# Reading a Nanobody Interface on a Tail Fiber Domain

Target, a tail fiber domain-containing protein from Actinomycetes (possibly one domain of it): MRGGRPIPVGANEVLERLATLPVSVWTYRFDHDSVRHMGPMAQDFAATFGLGSSDRTIALVDANGVCMASIQALNRRLVEVEAEVARLRAAQQEEDSNSGHVE

Starting binder, a nanobody of 122 residues: EVQLQASGGGFVQPGGSLRLSCAASGAEFGYAAMGWFRQAPGKEREFVSAIYLDGSGKHYYADSVKGRFTISRDNSKNTVYLQMNSLRAEDTATYYCAWEMPGSSGDGSDYWGQGTQVTVSS

Residues are numbered sequentially along each chain as shown, not by an antibody scheme. All structures and all changes in binding here come from a computational model that scores predicted interfaces; nothing has been measured.

What does the binder face? The target's site is built mostly from loops, and it mixes characters. There are aromatic residues (W26, Y28, F30), charged ones (R29, D31, R56), and a greasy patch around I58 and L60. A42 and Q43 lie on a helix nearby.

The nanobody meets this surface with three loops, CDR1, CDR2 and CDR3, helped by its framework. In the starting model, CDR1 runs along the target's T57 and I58, making backbone hydrogen bonds. Y52 in CDR2 sits among Y28, F30, D31 and H37. In CDR3, E100 forms a salt bridge with the target's R29, while W99, M101 and Y111 gather near R56. This starting design is the first template, and each variant is compared with the template of its moment.

## The CDR3 tip and the CDR2 tyrosine

Problem: M101 sits in CDR3 and has a long, flexible, nonpolar side chain. What happens if it is shortened to valine, M101V?

Solution: Predicted binding is essentially unchanged, and the template stays as it is. M101 packs against the target's A42, Q43 and R56; V101 keeps only R56. Two neighboring contacts also disappear, F37 with R29 and P102 with I58. Since the ranking holds anyway, methionine's reach to A42 and Q43 probably counts for little.

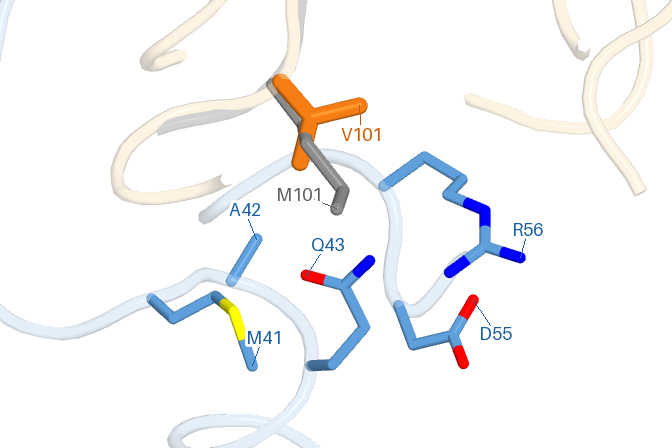
Close-up of M101V, with the old side chain in gray, the new one in orange and the target's M41, A42, Q43, D55 and R56 in blue. Here and below, any dashes link polar atoms that lie close in one sampled model; the text follows the consensus of the predictions, so the two can differ.

Problem: Two residues along CDR3 is G103, which has no side chain at all. Can it take a small polar one, G103S?

Solution: The variant ranks worse, so the template is kept. G103 touches the target's W26 and M41 only lightly, and with serine the model no longer settles on a trustworthy placement, leaving no new contacts to read. One inference is that there is little room here for even a small side chain.

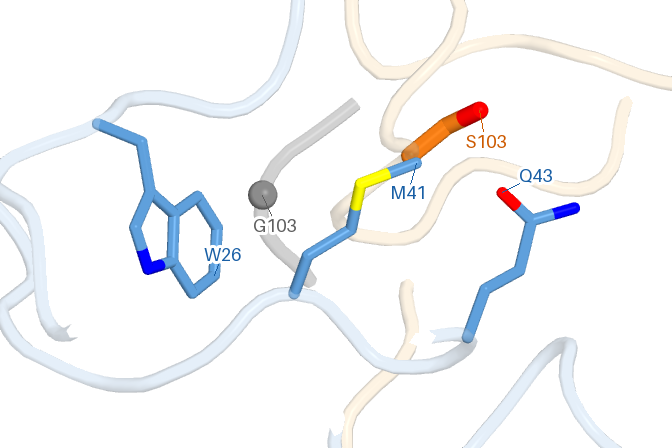
Close-up of G103S, laid onto the earlier design's pose, with the target's W26, M41 and Q43.

Problem: Y52 belongs to CDR2. Phenylalanine has the same ring without the hydroxyl group. Is the ring enough, in Y52F?

Solution: It is not: predicted affinity falls sharply, and the template stands. Y52 packs on the target's Y28, F30 and H37 and hydrogen-bonds to D31 and H37. F52 yields no reliable interface. Phenylalanine's side chain cannot hydrogen-bond, which likely matters beside D31 and H37.

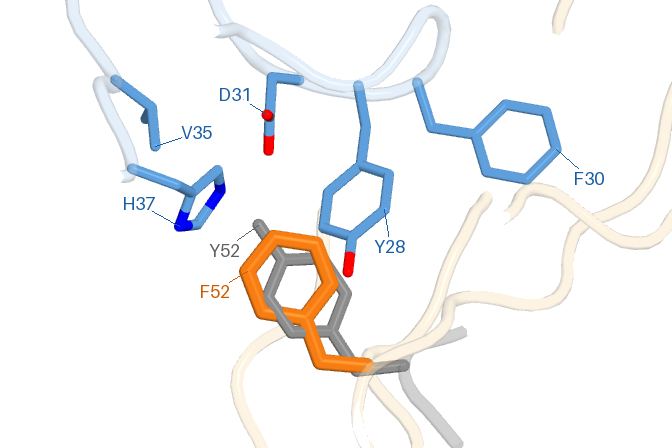
Close-up of Y52F, with the target's Y28, F30, D31, V35 and H37.

Problem: If polarity matters at position 52, would a long, positively charged side chain serve, as in Y52R?

Solution: This variant also ranks far worse, and the template does not change. The tyrosine's packing on Y28, F30 and H37 and its bonds to D31 and H37 have no dependable replacement in the model. Arginine can hydrogen-bond and carries a charge opposite to D31's, but it lacks the aromatic ring, and that loss may be what costs it among aromatic neighbors.

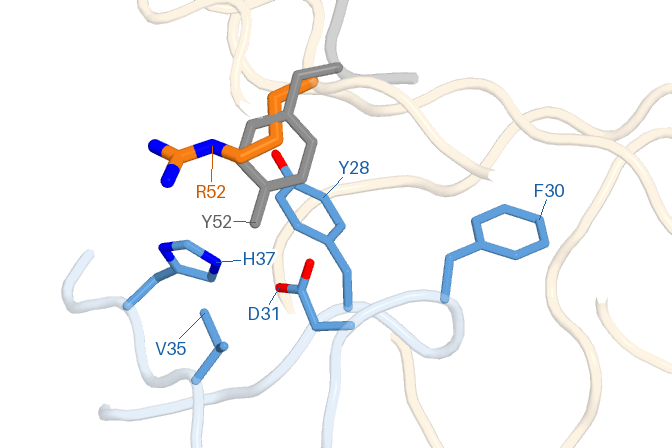
Close-up of Y52R, with the target's Y28, F30, D31, V35 and H37.

Problem: Back at G103, the neighbors W26 and M41 are both nonpolar. Does a large greasy side chain, G103L, suit them?

Solution: The variant is predicted to bind more weakly, and the template carries on unaltered. Glycine's light touch on W26 and M41 gives way to a model without a convincing pose. Leucine matches its neighbors in character, so its bulk is the likelier problem.

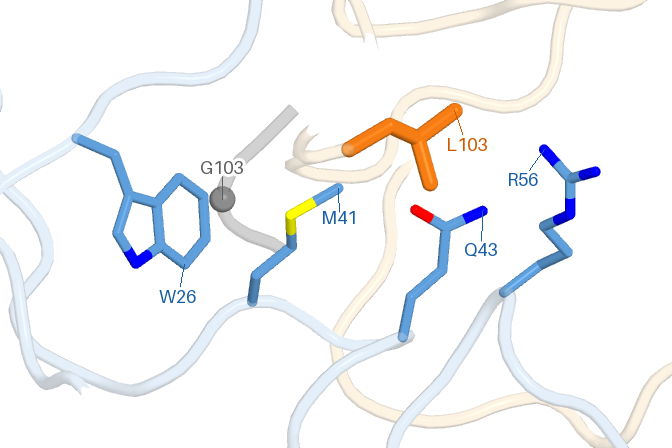
Close-up of G103L, laid onto the earlier design's pose, with the target's W26, M41, Q43 and R56.

## Where CDR1 and CDR3 run close to the target

Problem: A32 lies in CDR1 and has only a methyl group for a side chain. Does removing it, A32G, make any difference?

Solution: A large one: predicted binding is strongly reduced, and the template is retained. A32 contributes a hydrogen bond from its own backbone to the target's Y28. With glycine, the model cannot place the binder with confidence. Glycine makes a chain more flexible, which may unsettle a stretch that works through its backbone.

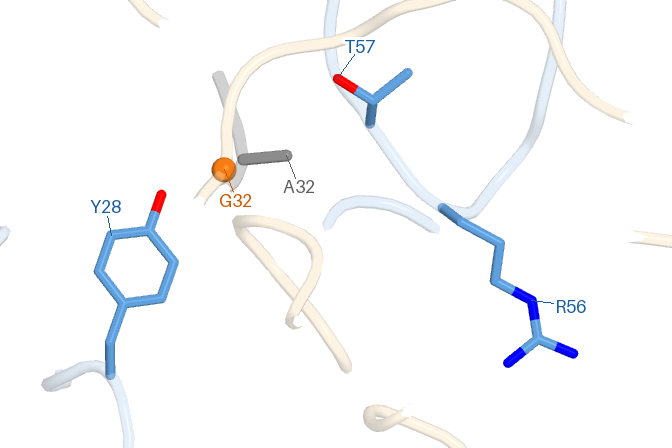
Close-up of A32G, laid onto the earlier design's pose, with the target's Y28, R56 and T57.

Problem: Valine falls between serine and leucine in size. Is it a workable compromise in G103V?

Solution: No, the variant ranks far worse, and the template remains. Again the light contact with W26 and M41 is replaced by an uncertain pose. Crowding is still a fair inference, but size alone does not explain the ordering, because the larger leucine loses less than valine does.

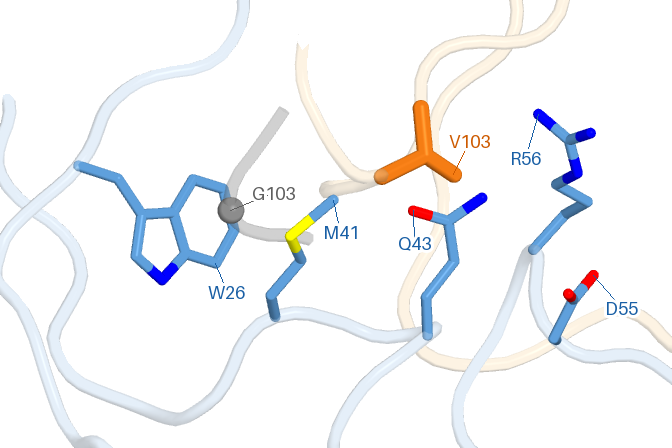
Close-up of G103V, laid onto the earlier design's pose, with the target's W26, M41, Q43, D55 and R56.

Problem: G30 is in CDR1, another glycine. What does a polar side chain do there, in G30N?

Solution: Predicted affinity drops by a large margin, and the substitution is not carried forward. G30 brushes the target's T57, I58 and L60, and N30 leaves no interface the model trusts. Asparagine is both bulkier and polar, a doubtful match for I58 and L60.

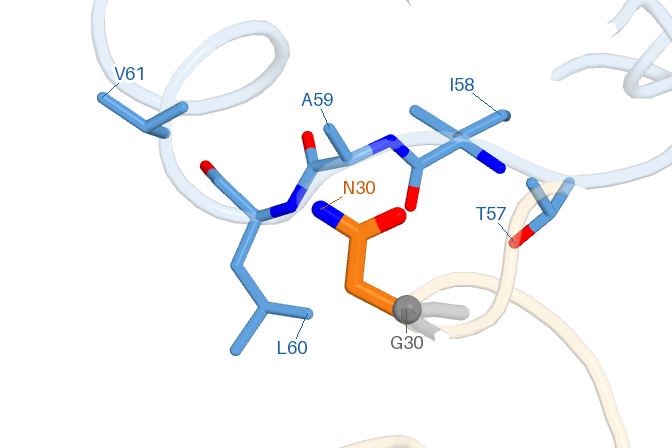
Close-up of G30N, laid onto the earlier design's pose, with the target's T57, I58, A59, L60 and V61.

## CDR2 and the outer part of CDR3

Problem: Could Y52 be replaced by a side chain that is nonpolar but not aromatic, Y52L?

Solution: The variant ranks worse, though not by the widest margin, and the template holds. Leucine has neither the ring that packs on Y28, F30 and H37 nor a group to hydrogen-bond with D31 and H37, and no confident interface forms. Losing both features plausibly explains the fall. Why it is milder than phenylalanine's, the contacts do not say.

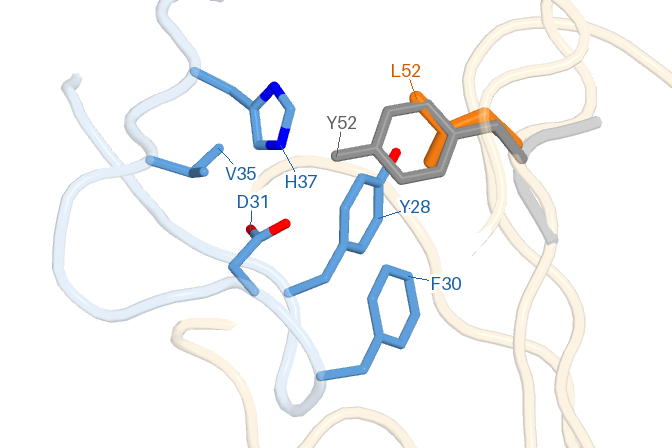
Close-up of Y52L, with the target's Y28, F30, D31, V35 and H37.

Problem: And if the side chain at position 52 is taken away altogether, Y52G?

Solution: The variant is predicted to bind much more weakly, so the template is unchanged. Everything Y52's side chain offers to Y28, F30, D31 and H37 is gone, and the model finds no firm pose. Glycine has nothing with which to fill the space or to bond, which is probably reason enough.

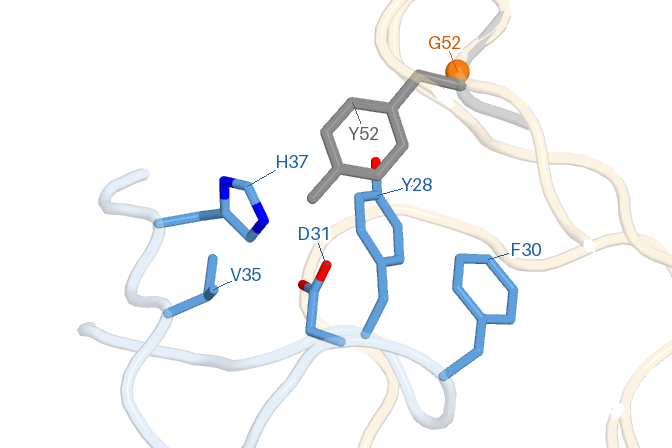
Close-up of Y52G, with the target's Y28, F30, D31, V35 and H37.

Problem: G108 is a glycine further along CDR3. Is it as particular as the others when given a methyl group, G108A?

Solution: Here the ranking stays about level, and the template is kept. Glycine grazes the target's R29, and alanine does the same. With so small a side chain and so slight a contact, little change is to be expected.

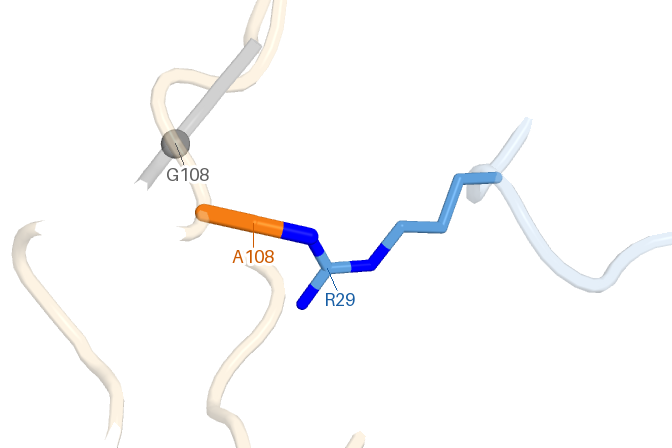
Close-up of G108A, with the target's R29.

Problem: D54, in CDR2, is negatively charged. Does the nonpolar D54V sit better near the target?

Solution: Predicted binding is reduced, and the template goes forward as before. D54 has only a faint contact with the target's L60, and V54 comes without a reliable pose. Valine should, if anything, suit a leucine better than aspartate does, so the contacts leave this result unexplained.

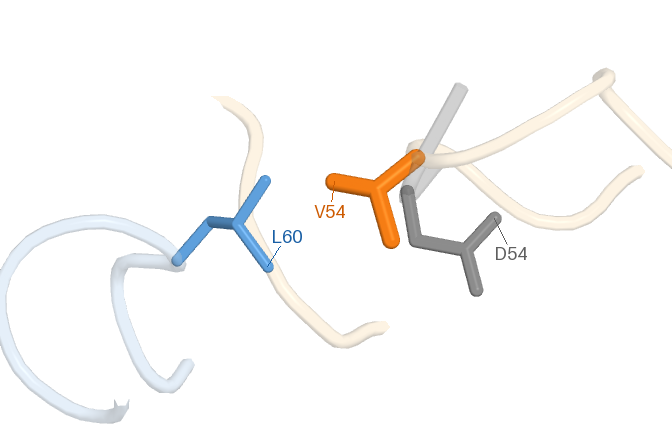
Close-up of D54V, with the target's L60.

## All three loops around the central patch

Problem: M101 tolerates a smaller side chain. What about a much larger, aromatic one, M101W?

Solution: The variant ranks better and becomes the new template. W101 keeps the packing on R56 and gives up A42 and Q43. Around it, Y60 gains packing on D31 and P102 on M41, while P102 loses A42 and I58, and W99 loses T57. The contact tally does not clearly account for the gain; tryptophan's broad ring against R56 is one possible reason.

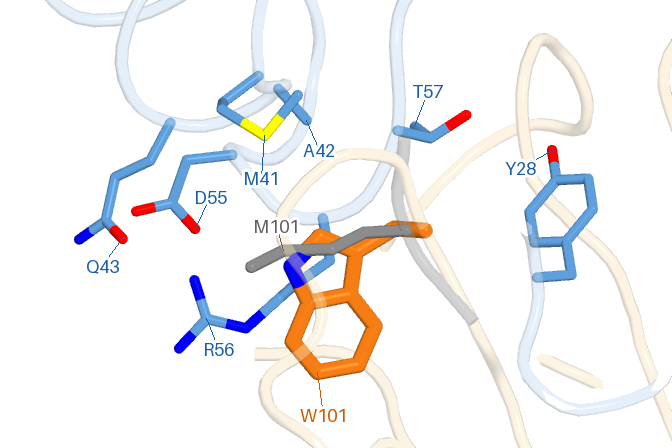
Close-up of M101W, with the target's Y28, M41, A42, Q43, D55, R56 and T57.

Problem: With W101 in place, can position 52 accept a compact polar side chain, Y52N?

Solution: Predicted affinity falls steeply, and the W101 template stays. N52 still packs on Y28 but loses F30 and H37, along with the hydrogen bonds to D31 and H37. Nearby, Y60 loses its packing on F30 and H32. E100 gains a hydrogen bond to the backbone of F30, evidently not enough to compensate. Asparagine is polar but small and has no aromatic ring, which fits the loss.

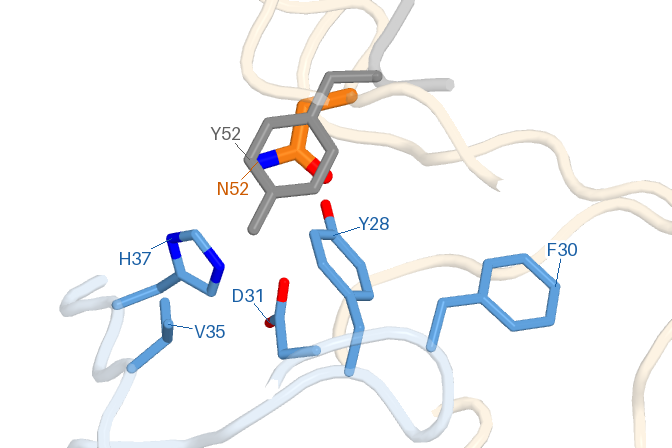
Close-up of Y52N, with the target's Y28, F30, D31, V35 and H37.

Problem: Y31 in CDR1 lies over the greasy patch. Would a purely nonpolar side chain do as well, Y31I?

Solution: It does better: the variant is predicted to bind more tightly and becomes the template. The backbone hydrogen bonds to T57 and I58 survive, as does the packing on I58 and L60, and I31 adds packing on W26. A nonpolar side chain among nonpolar neighbors is a likely reason.

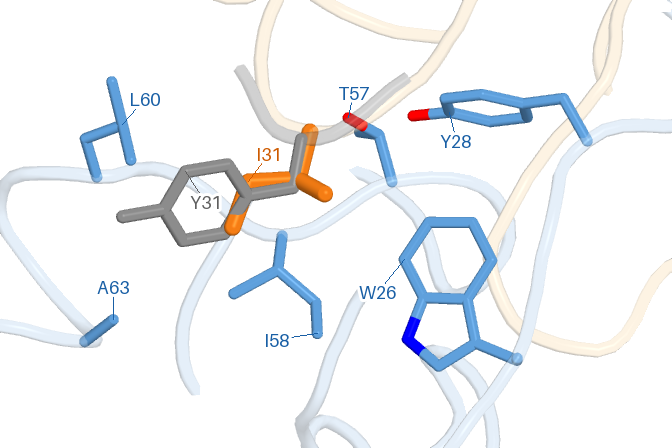
Close-up of Y31I, with the target's W26, Y28, T57, I58, L60 and A63.

Problem: Next to it, A32 works through its backbone. What does the rigid residue proline do there, in A32P?

Solution: The variant ranks far worse, and the template with W101 and I31 is kept. The backbone hydrogen bond to Y28 is no longer seen in any confident pose. Proline stiffens the chain where glycine loosens it, so alanine's intermediate behavior may be what this spot needs.

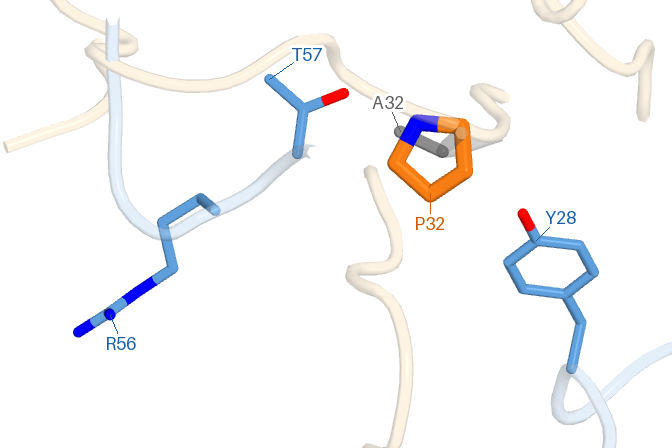
Close-up of A32P, laid onto the earlier design's pose, with the target's Y28, R56 and T57.

Problem: Y111 stands late in CDR3, and in the current template it has no steady contact with the target. Does isoleucine find one, in Y111I?

Solution: Yes, and predicted binding is improved, so this variant becomes the template. I111 packs on R56, and its neighbor D110 now forms a salt bridge with R29. The opposite charges of D110 and R29 suit each other, but the two gains arrive together, and their shares cannot be separated.

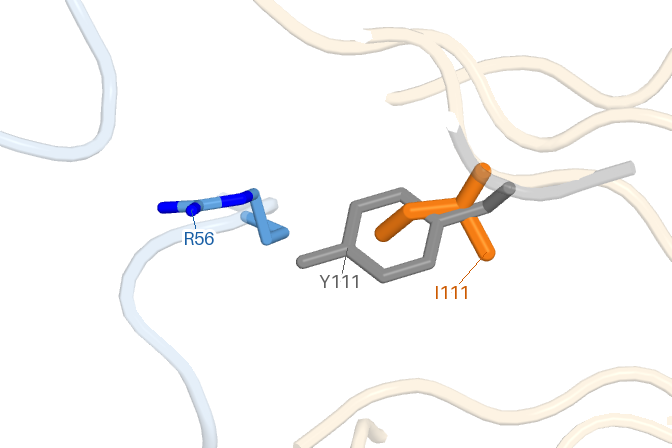
Close-up of Y111I, with the target's R56.

## The finished interface

The best design carries M101W, Y31I and Y111I, and it ranks far better than the starting binder in the computed comparison.

Final binder: EVQLQASGGGFVQPGGSLRLSCAASGAEFGIAAMGWFRQAPGKEREFVSAIYLDGSGKHYYADSVKGRFTISRDNSKNTVYLQMNSLRAEDTATYYCAWEWPGSSGDGSDIWGQGTQVTVSS

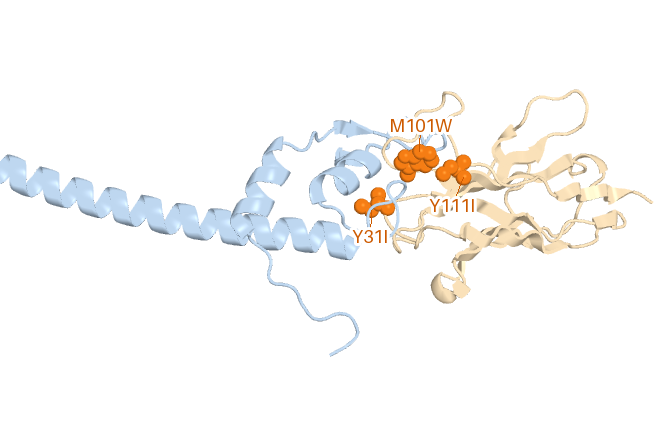
The whole final complex, with the target in pale blue, the binder in pale orange and the side chains that differ from the start as orange spheres.

## What this target wants from a binder

The clearest demand is at position 52. The predictions favor tyrosine, which pairs an aromatic ring for Y28, F30 and H37 with hydrogen bonds to D31 and H37. Phenylalanine, leucine, arginine, asparagine and glycine all fall short, so neither the ring nor polarity appears to be enough alone.

Over W26, I58 and L60, position 31 does well with a nonpolar side chain; isoleucine outranks tyrosine. Beside it, A32 is best left alone, since both glycine and proline are costly.

Near R56, position 101 favors tryptophan, while valine and methionine rank about level. In the final model W101 also packs on Q43 and hydrogen-bonds to it. Isoleucine is favored at 111, though the credit may partly belong to the salt bridge between D110 and R29. E100 makes a salt bridge with R29 as well, so negative charge facing that arginine looks sensible, but neither acid is itself tested.

What should be avoided? Side chains at G103, where serine, leucine and valine all lose, and asparagine at G30. Valine at D54 is also disfavored, for reasons the contacts do not show. G108, by contrast, accepts alanine without a predicted change. Lessons resting on a single substitution, as at 30, 31, 54, 108 and 111, deserve the most caution.